# Mutating a nanobody against a Prevotellaceae transcriptional regulator

The target is a helix-turn-helix transcriptional regulator from Prevotellaceae, or possibly one domain of it.

Target sequence: MSDEDWKELADTVEKTIPNFIPRLKNKLNDKDYQICLLIRLGFTTSLIARLLGLSDAAISKSRKTMLKKLCGKIGKPKDFDKYVLQIQ

Starting nanobody, numbered sequentially along the chain: QVQLVESGGGLVQPGGRLRLSCAASGFTLKIIQMQWYRQSPGTERELVAAIISIGSFTDYGDSVKGRFTISRDNAKTTVYLEMNSLKPEDTATYYCSAKVGIRQYWGRGTQVTVSS

Structure prediction before any mutation:
Amino acid sequence: MSDEDWKELADTVEKTIPNFIPRLKNKLNDKDYQICLLIRLGFTTSLIARLLGLSDAAISKSRKTMLKKLCGKIGKPKDFDKYVLQIQ
Amino acid sequence: QVQLVESGGGLVQPGGRLRLSCAASGFTLKIIQMQWYRQSPGTERELVAAIISIGSFTDYGDSVKGRFTISRDNAKTTVYLEMNSLKPEDTATYYCSAKVGIRQYWGRGTQVTVSS
């Protein structure tokens, strides 16, 4: 995906979920932020893996790592998805 | 007003083909993902195919891989489902869906019946 594609997704999220980017900006590396953005927009994990050129295992590992980093919790990848989907 | 209008359904013999269309109108925000779902009586809706506006990526349900193709026009206002090698088990109401931000919108559906 190009830089223009990422800007377009971010603009969409900013217009519909104004607290998403401020809440996550500067807390995640670029890859992890991209994963969060795609989760919030309702992409399946298999499609996220294909879009980013990563394995399903890599996506699962990143989601667990982000859960600890952002929420201070150890849990399953789906627990991170729940956190992301609740951001308003 | 936001609208999704499906067309192209009908009765077809096993092994036949159909092309479904979904025209989108009235959306003020960019449509992120267009999808086809299907539902038979007594079942939950199941994902058939999805197309992402960015990067032109597609995804398919396992039962239709290799037989169905989702595509869209250059203006990204119409999405198609090309259905080949149709089987009786493909009989269902087919629904177009659009994801815009976090909201999901649905069309009224078009009936596909595969029967001899």

None of these binders has been made or tested; all structures and binding effects are predictions.

## I54F/K99R

With I54F/K99R, the starting nanobody is predicted to be far outperformed as a binder. The original has no reliable docking position, whereas the mutant settles onto the target. Phe54 in CDR2 lies against target Met1, Asp5, Leu9 and Phe43, and Arg99 in CDR3 meets target Gly42. An aromatic ring plausibly suits that largely nonpolar patch, although the two mutations cannot be credited separately. This mutant becomes the current lead.

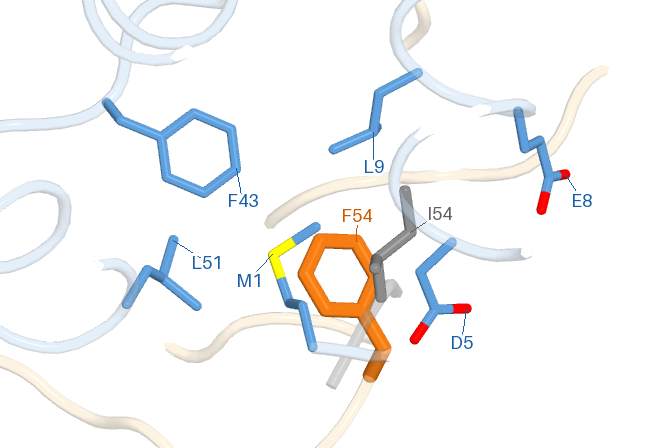
I54F beside target Met1, Asp5, Leu9 and Phe43, with the old side chain gray, the new one orange and target residues blue. In every panel, a dashed line is a polar contact in that particular model; the discussion ignores those that don't recur across predictions.

## F54W/T58G

The predicted effect of F54W/T58G is to reduce binding relative to the current lead. Trp54 keeps the phenylalanine's partners and adds a hydrogen bond to target Asp5. In CDR2, Thr58 only grazes target Leu47, while Gly58 makes a backbone hydrogen bond to target Arg50. These gains do not explain the decline; the larger ring or glycine's flexibility may carry a cost.

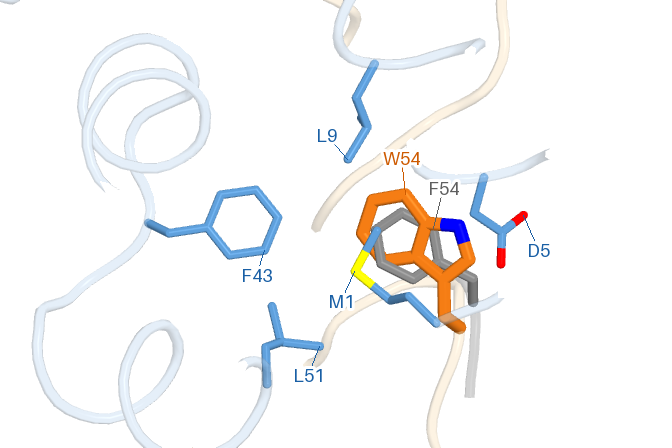
F54W near target Met1, Asp5, Leu9 and Phe43.

## K30R/I52M/F54S

Upon K30R/I52M/F54S, the complex is predicted to form less readily. Arg30 in CDR1 preserves the lysine's salt bridge to target Glu8. In CDR2, Met52 keeps target Phe43 but exchanges Leu47 and Leu51 for Met1, and Ser54 replaces the ring's packing with a hydrogen bond to target Asp5. The binder shifts, and its Ile102 leaves target Thr16 and Arg40. New contacts elsewhere apparently fail to repay the lost packing.

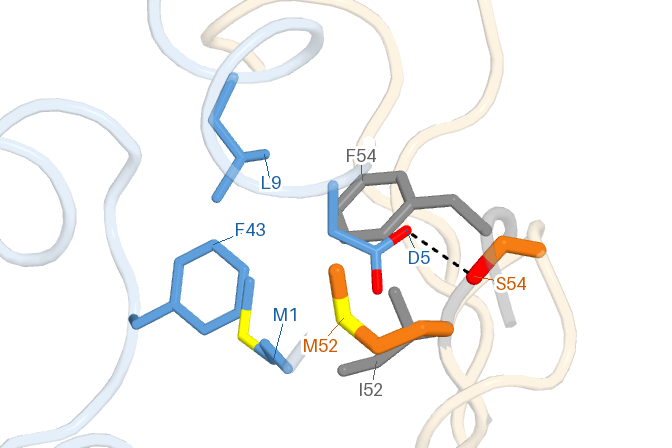
F54S and I52M near target Met1, Asp5, Leu9 and Phe43, with the old binder superposed on the new pose.

## I52Y/I102E

Adding I52Y/I102E is expected to make binding far weaker. The mutant cannot be placed reliably on the target. In the current lead, Ile52 sits against target Phe43, Leu47 and Leu51, and Ile102 in CDR3 against target Thr16, Ile17 and Arg40. Tyrosine may crowd the first site, while glutamate brings charge to a partly nonpolar second site, despite the nearby arginine.

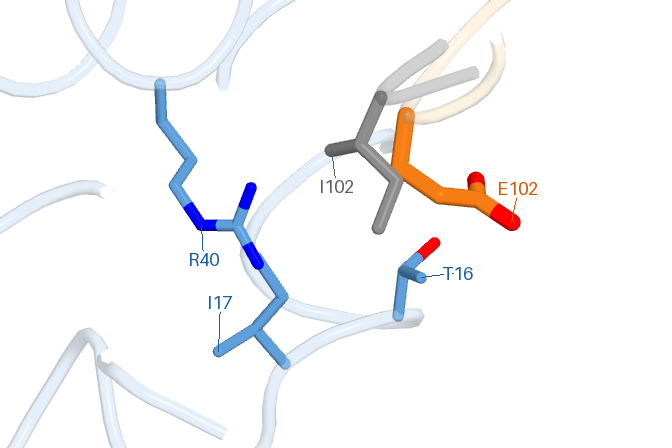
I102E superposed on the earlier design's pose, near target Thr16, Ile17 and Arg40.

## Q35R/F54K

Following Q35R/F54K, the modelled complex is far less stable. No dependable binding arrangement emerges. Arginine replaces a CDR1 glutamine that only brushes target Gly42, and lysine removes the ring lying against target Leu9 and Phe43. A positive charge at binder position 54 might seem to suit target Asp5, but most of that patch is hydrophobic. Either mutation could be responsible.

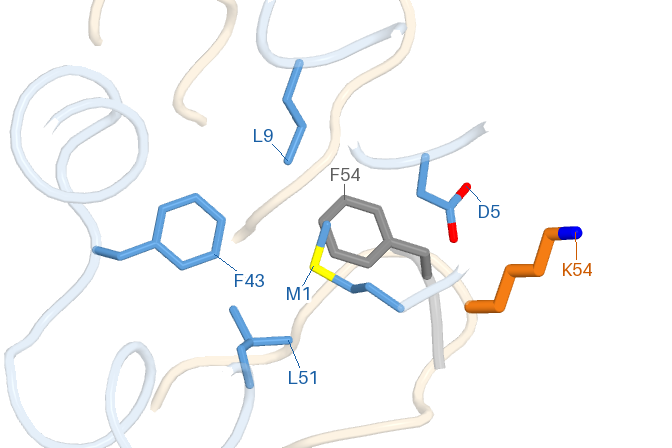
F54K superposed on the earlier design's pose, near target Met1, Asp5, Leu9 and Phe43.

## F54V/I102F

Prediction places F54V/I102F far below the current lead. Again, the mutant's position on the target is uncertain. Both replacements are hydrophobic, but valine may be too short to span target Met1, Leu9 and Phe43, and phenylalanine may be too bulky for the isoleucine's place by target Thr16, Ile17 and Arg40. Preserving hydrophobicity alone appears insufficient.

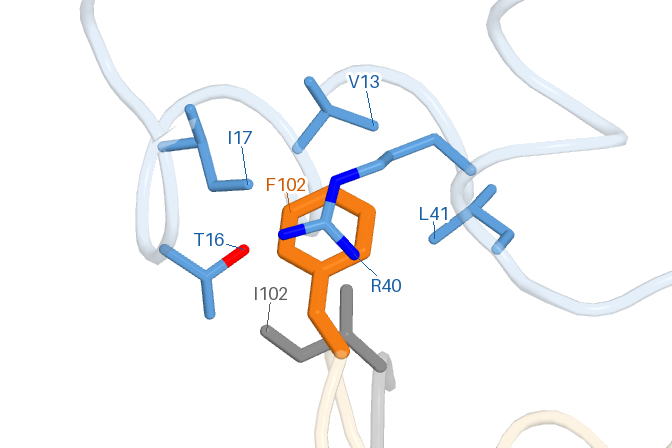
I102F with target Thr16, Ile17, Arg40 and Leu41.

## I52V/F57Y

If I52V/F57Y is introduced, the current lead is predicted to be outperformed. The smaller Val52 keeps target Phe43 and Leu47 but releases Leu51, which binder Phe54 now reaches. Tyr57 in CDR2 rests against target Arg50 and Leu51, as phenylalanine does. Binder Gln33 gains contact with target Phe43, while Ile102 loses target Arg40. Trimming position 52 may let its neighbours settle more closely. This mutant becomes the current lead.

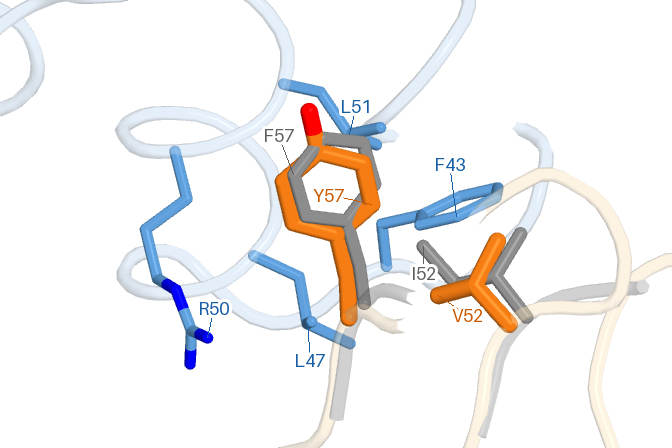
I52V and F57Y among target Phe43, Leu47, Arg50 and Leu51.

## L29E/Q33L/Y57V

What L29E/Q33L/Y57V does to predicted binding is improve it. In CDR1, position 29 makes no lasting target contact as either residue. Leu33 gives up the glutamine's hydrogen bond to the backbone of target Gly42 but touches both Phe43 and Leu47, a natural setting for a nonpolar side chain. Val57 keeps target Leu51 and releases Arg50.

Nearby, binder Asp59 in CDR2 moves against target Arg50 and switches its hydrogen bond from target Thr44 to Ser46. Binder Val52 picks up target Leu51, while Phe54 loses that residue and target Phe43. The benefit may come from this rearrangement as a whole, and all three mutations are carried forward.

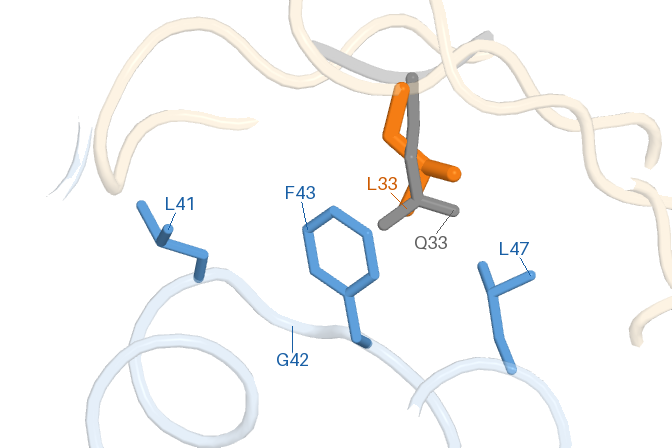
Q33L beside target Leu41, Gly42, Phe43 and Leu47.

## K30R/L33I

With K30R/L33I, the complex is expected to form less readily. Arg30 extends the lysine's salt bridging from target Glu8 to Asp5 as well, but Ile33 reaches only target Phe43 and loses Leu47. Binder Lys65 also approaches the like-charged target Arg50, and Ile102 loses target Ile17. The added ion pair seems not to offset these changes.

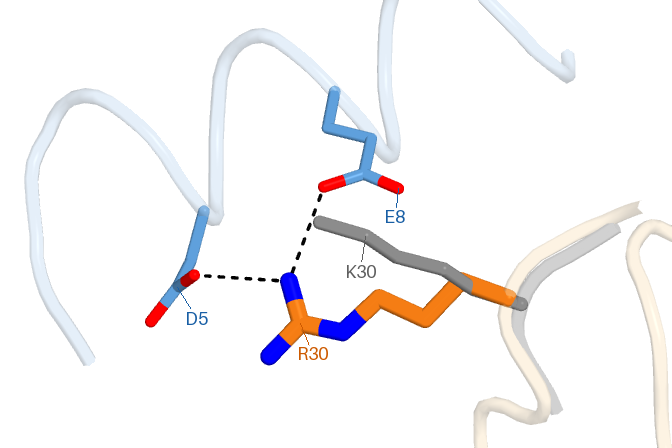
K30R near target Asp5 and Glu8.

## A50V/D59Y

Adding A50V/D59Y should make binding far weaker, according to the prediction. Position 50 in CDR2 only skims target Leu47 as either alanine or valine. Tyr59 still leans against target Arg50 but lacks the aspartate's salt bridge to it and hydrogen bond to target Ser46. Binder Ile102 also loses target Ile17. The missing polar interactions are a likely cause, though Val50 may contribute.

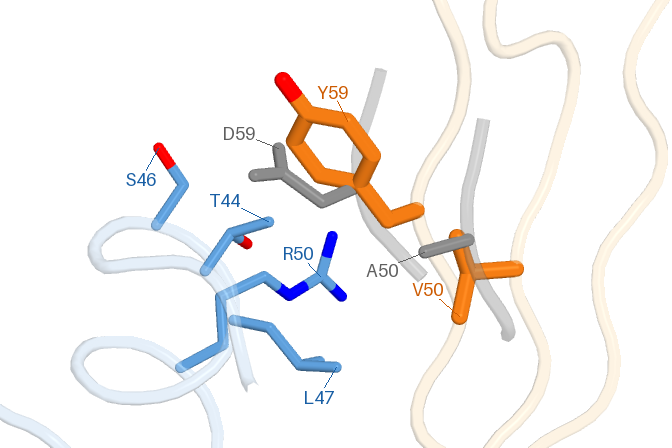
D59Y and A50V near target Ser46, Leu47 and Arg50.

## I32L/L33Q/F54I

Following I32L/L33Q/F54I, the complex is predicted to be less stable. Leu32 in CDR1 keeps target Leu9 and Leu41 but loses Phe43. Gln33 only skirts target Phe43 and Leu47, where leucine makes firm contact. Ile54 retains the ring's partners, target Met1, Asp5 and Leu9, while binder Val52 loses target Leu51. Looser packing around the target's hydrophobic centre could account for the result.

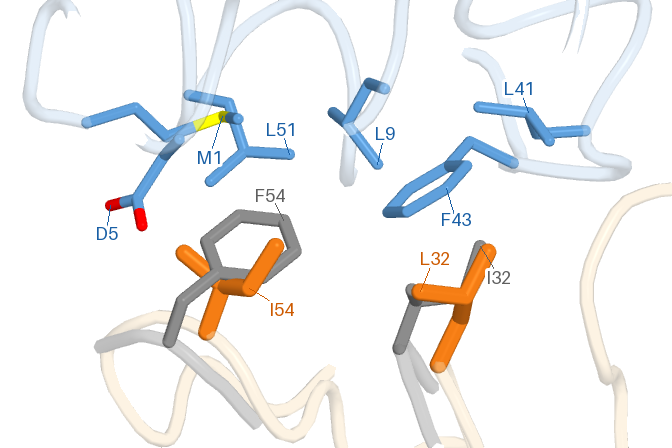
F54I and I32L near target Met1, Leu9, Leu41 and Phe43.

## D59L

The computed ranking puts D59L below the current lead. Leu59 lies against target Ser46, Leu47 and Arg50, but can form neither the aspartate's hydrogen bond nor its salt bridge. Binder Ile102 also loses target Ile17. Because this mutation stands alone, it shows that aspartate is favored over leucine here, probably for its polar interactions.

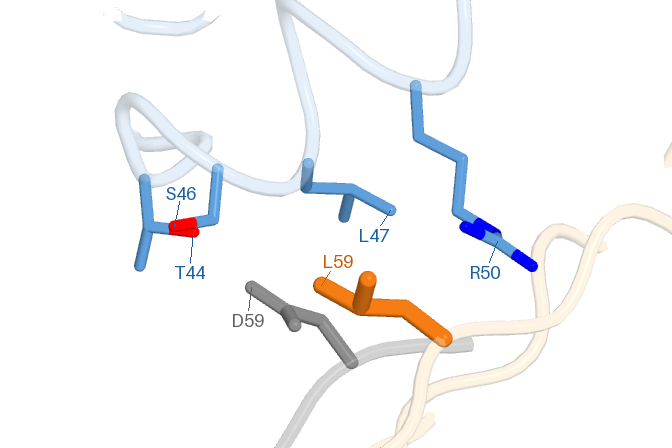
D59L beside target Ser46, Leu47 and Arg50.

## V52I/V57F

If V52I/V57F goes ahead, the current lead is predicted to remain by far the better binder. Ile52 keeps target Phe43 and Leu51 but loses Leu47. Phe57 spreads from target Leu51 onto Leu47 and Arg50. The contacts alone do not explain so large a drop. These are the starting residues, and their bulk may fit poorly now that binder Leu33 also occupies this patch.

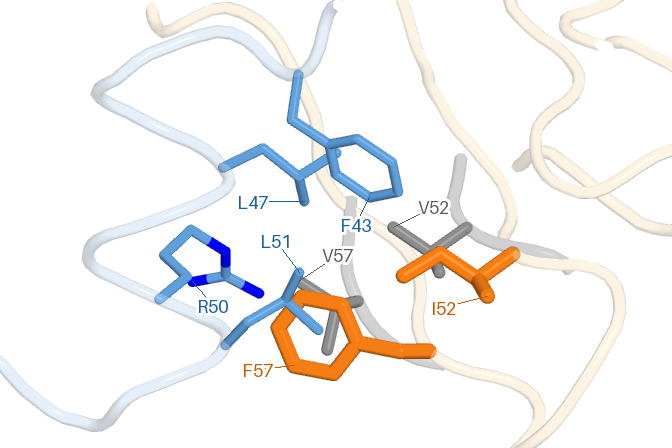
V52I and V57F among target Phe43, Leu47, Arg50 and Leu51.

## I32M/D59L

The modelled effect of I32M/D59L is to reduce binding sharply. Leu59 again trades polar bonds with target Ser46 and Arg50 for packing. Met32 keeps target Leu9 and Leu41 but exchanges Phe43 for Thr12, and binder Arg99 gains a hydrogen bond to the backbone of target Gly42. The drop exceeds that of D59L alone, suggesting that methionine adds a cost, perhaps by leaving target Phe43.

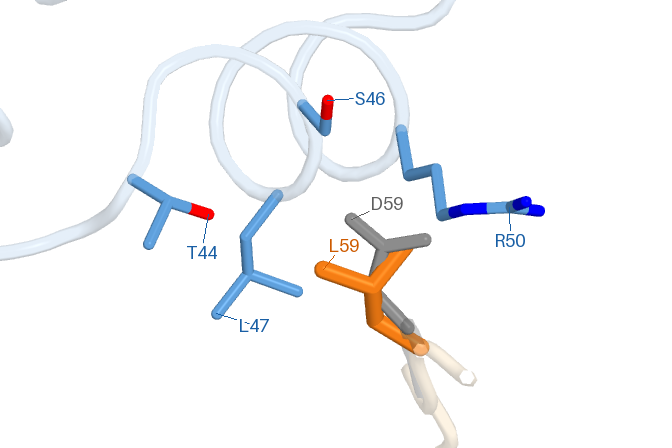
D59L with target Thr44, Ser46, Leu47 and Arg50.

## T58A

Upon T58A, the complex is predicted to form about as readily as before. In the current lead, the backbone of Thr58 hydrogen-bonds to target Arg50, whereas Ala58 only brushes target Leu47 and Arg50. Neither that bond nor the threonine side chain appears essential. The current lead keeps Thr58.

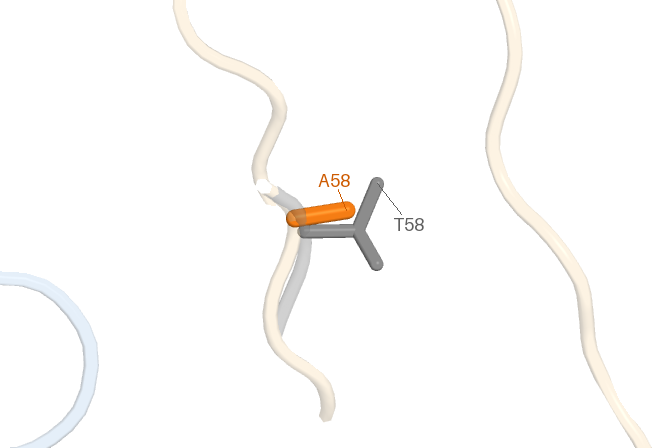
T58A, with no target residue close enough to be drawn.

## D59K

Adding D59K is expected to make binding far weaker. The mutant has no reliable docking position. Lysine reverses the charge of the aspartate that pairs with target Arg50 and hydrogen-bonds to target Ser46. Repulsion in place of attraction would explain why this fares worse than the neutral leucine alone.

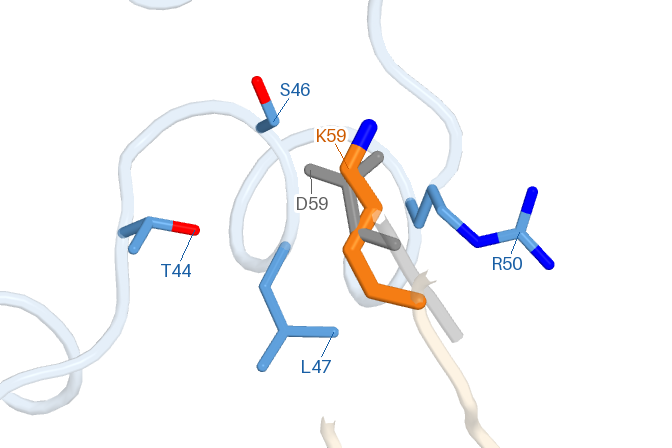
D59K near target Ser46, Leu47 and Arg50.

## G55T

Following G55T, the modelled complex is more stable. Gly55 in CDR2 has no persistent target contact, and Thr55 only lightly touches target Met1 and Leu51. The gain belongs to this single mutation, but such marginal contacts hardly explain it. Threonine may restrain the loop that carries binder Phe54. This mutant becomes the current lead.

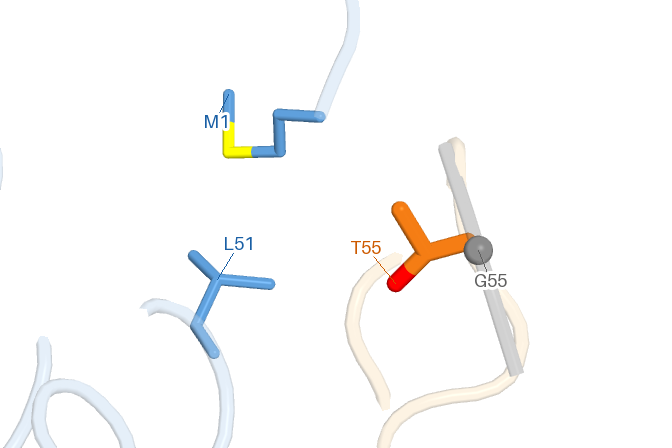
G55T near target Met1 and Leu51.

## I32M/F54E

Prediction ranks I32M/F54E below the current lead. Met32 keeps target Leu9 but exchanges Phe43 for Leu41. Glu54 loses the ring's contacts with target Met1 and Leu9 and sets a negative charge beside target Asp5. Both reduced hydrophobic contact and repulsion are plausible causes.

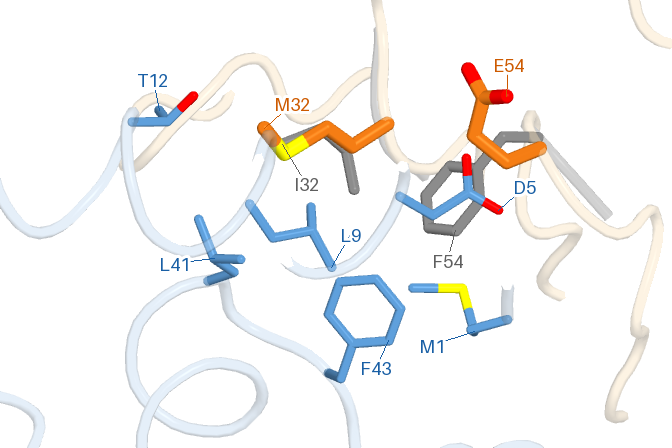
I32M and F54E near target Met1, Asp5, Leu9, Leu41 and Phe43.

## S53T/T58I

With S53T/T58I, the current lead is predicted to be roughly matched as a binder. Position 53 in CDR2 has no lasting target contact as either residue. Ile58 loses the backbone hydrogen bond to target Arg50 and only grazes it and Leu47, while binder Ile32 gains target Leu41. As with T58A, position 58 appears tolerant. Neither mutation is kept.

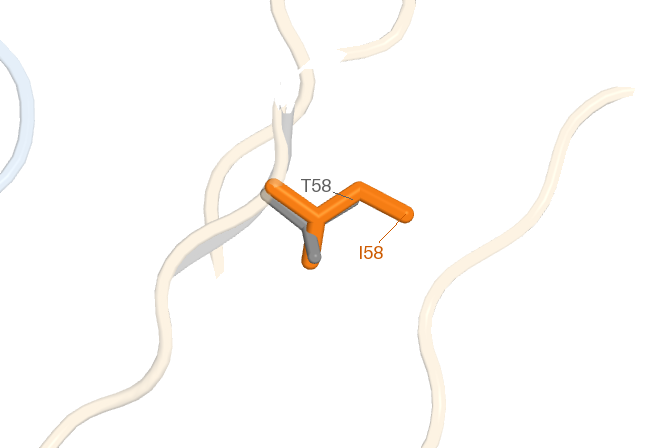
T58I, with no target residue near enough to be shown.

## The resulting design

The best design overall is the G55T mutant, which differs from the start by L29E/Q33L/I52V/I54F/G55T/F57V/K99R. It is predicted to bind far better than the starting nanobody, and its interface is modelled with confidence.

Final sequence: QVQLVESGGGLVQPGGRLRLSCAASGFTEKIILMQWYRQSPGTERELVAAIVSFTSVTDYGDSVKGRFTISRDNAKTTVYLEMNSLKPEDTATYYCSARVGIRQYWGRGTQVTVSS

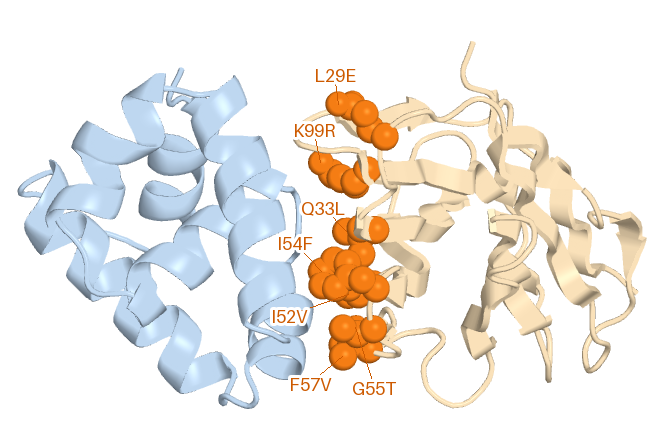
The whole final complex, with the target pale blue, the binder pale orange and the side chains that differ from the start as orange spheres.

## What this target wants from a binder

The predictions favor closely fitted hydrophobic side chains over target Leu9, Phe43, Leu47 and Leu51. Binder Ile32 meets Leu9 and Phe43, Leu33 and Val52 share Phe43 and Leu47, and Val57 covers Leu51. Phenylalanine is favored at binder position 54, against target Met1, Asp5 and Leu9, with threonine beside it at 55. In CDR3, Ile102 rests against target Thr16, Ile17 and Arg40, and Arg99 against target Gly42. Apart from Thr55, these preferences come from combined mutations and are less certain individually.

Around that centre, the predictions favor complementary charges: binder Lys30 opposite target Glu8, and above all binder Asp59, which hydrogen-bonds to target Ser46 and sits against target Arg50. Binder positions 53 and 58 tolerate some variation.

The predictions argue against a positive or hydrophobic residue at binder position 59. Mutants with charged residues at 54 or 102, extra bulk at 52, 57 or 102, or methionine at 32 also fall behind, apart from the tyrosine briefly carried at 57. Additional hydrogen bonds and salt bridges offer no assurance of better predicted binding when the hydrophobic fit is disturbed.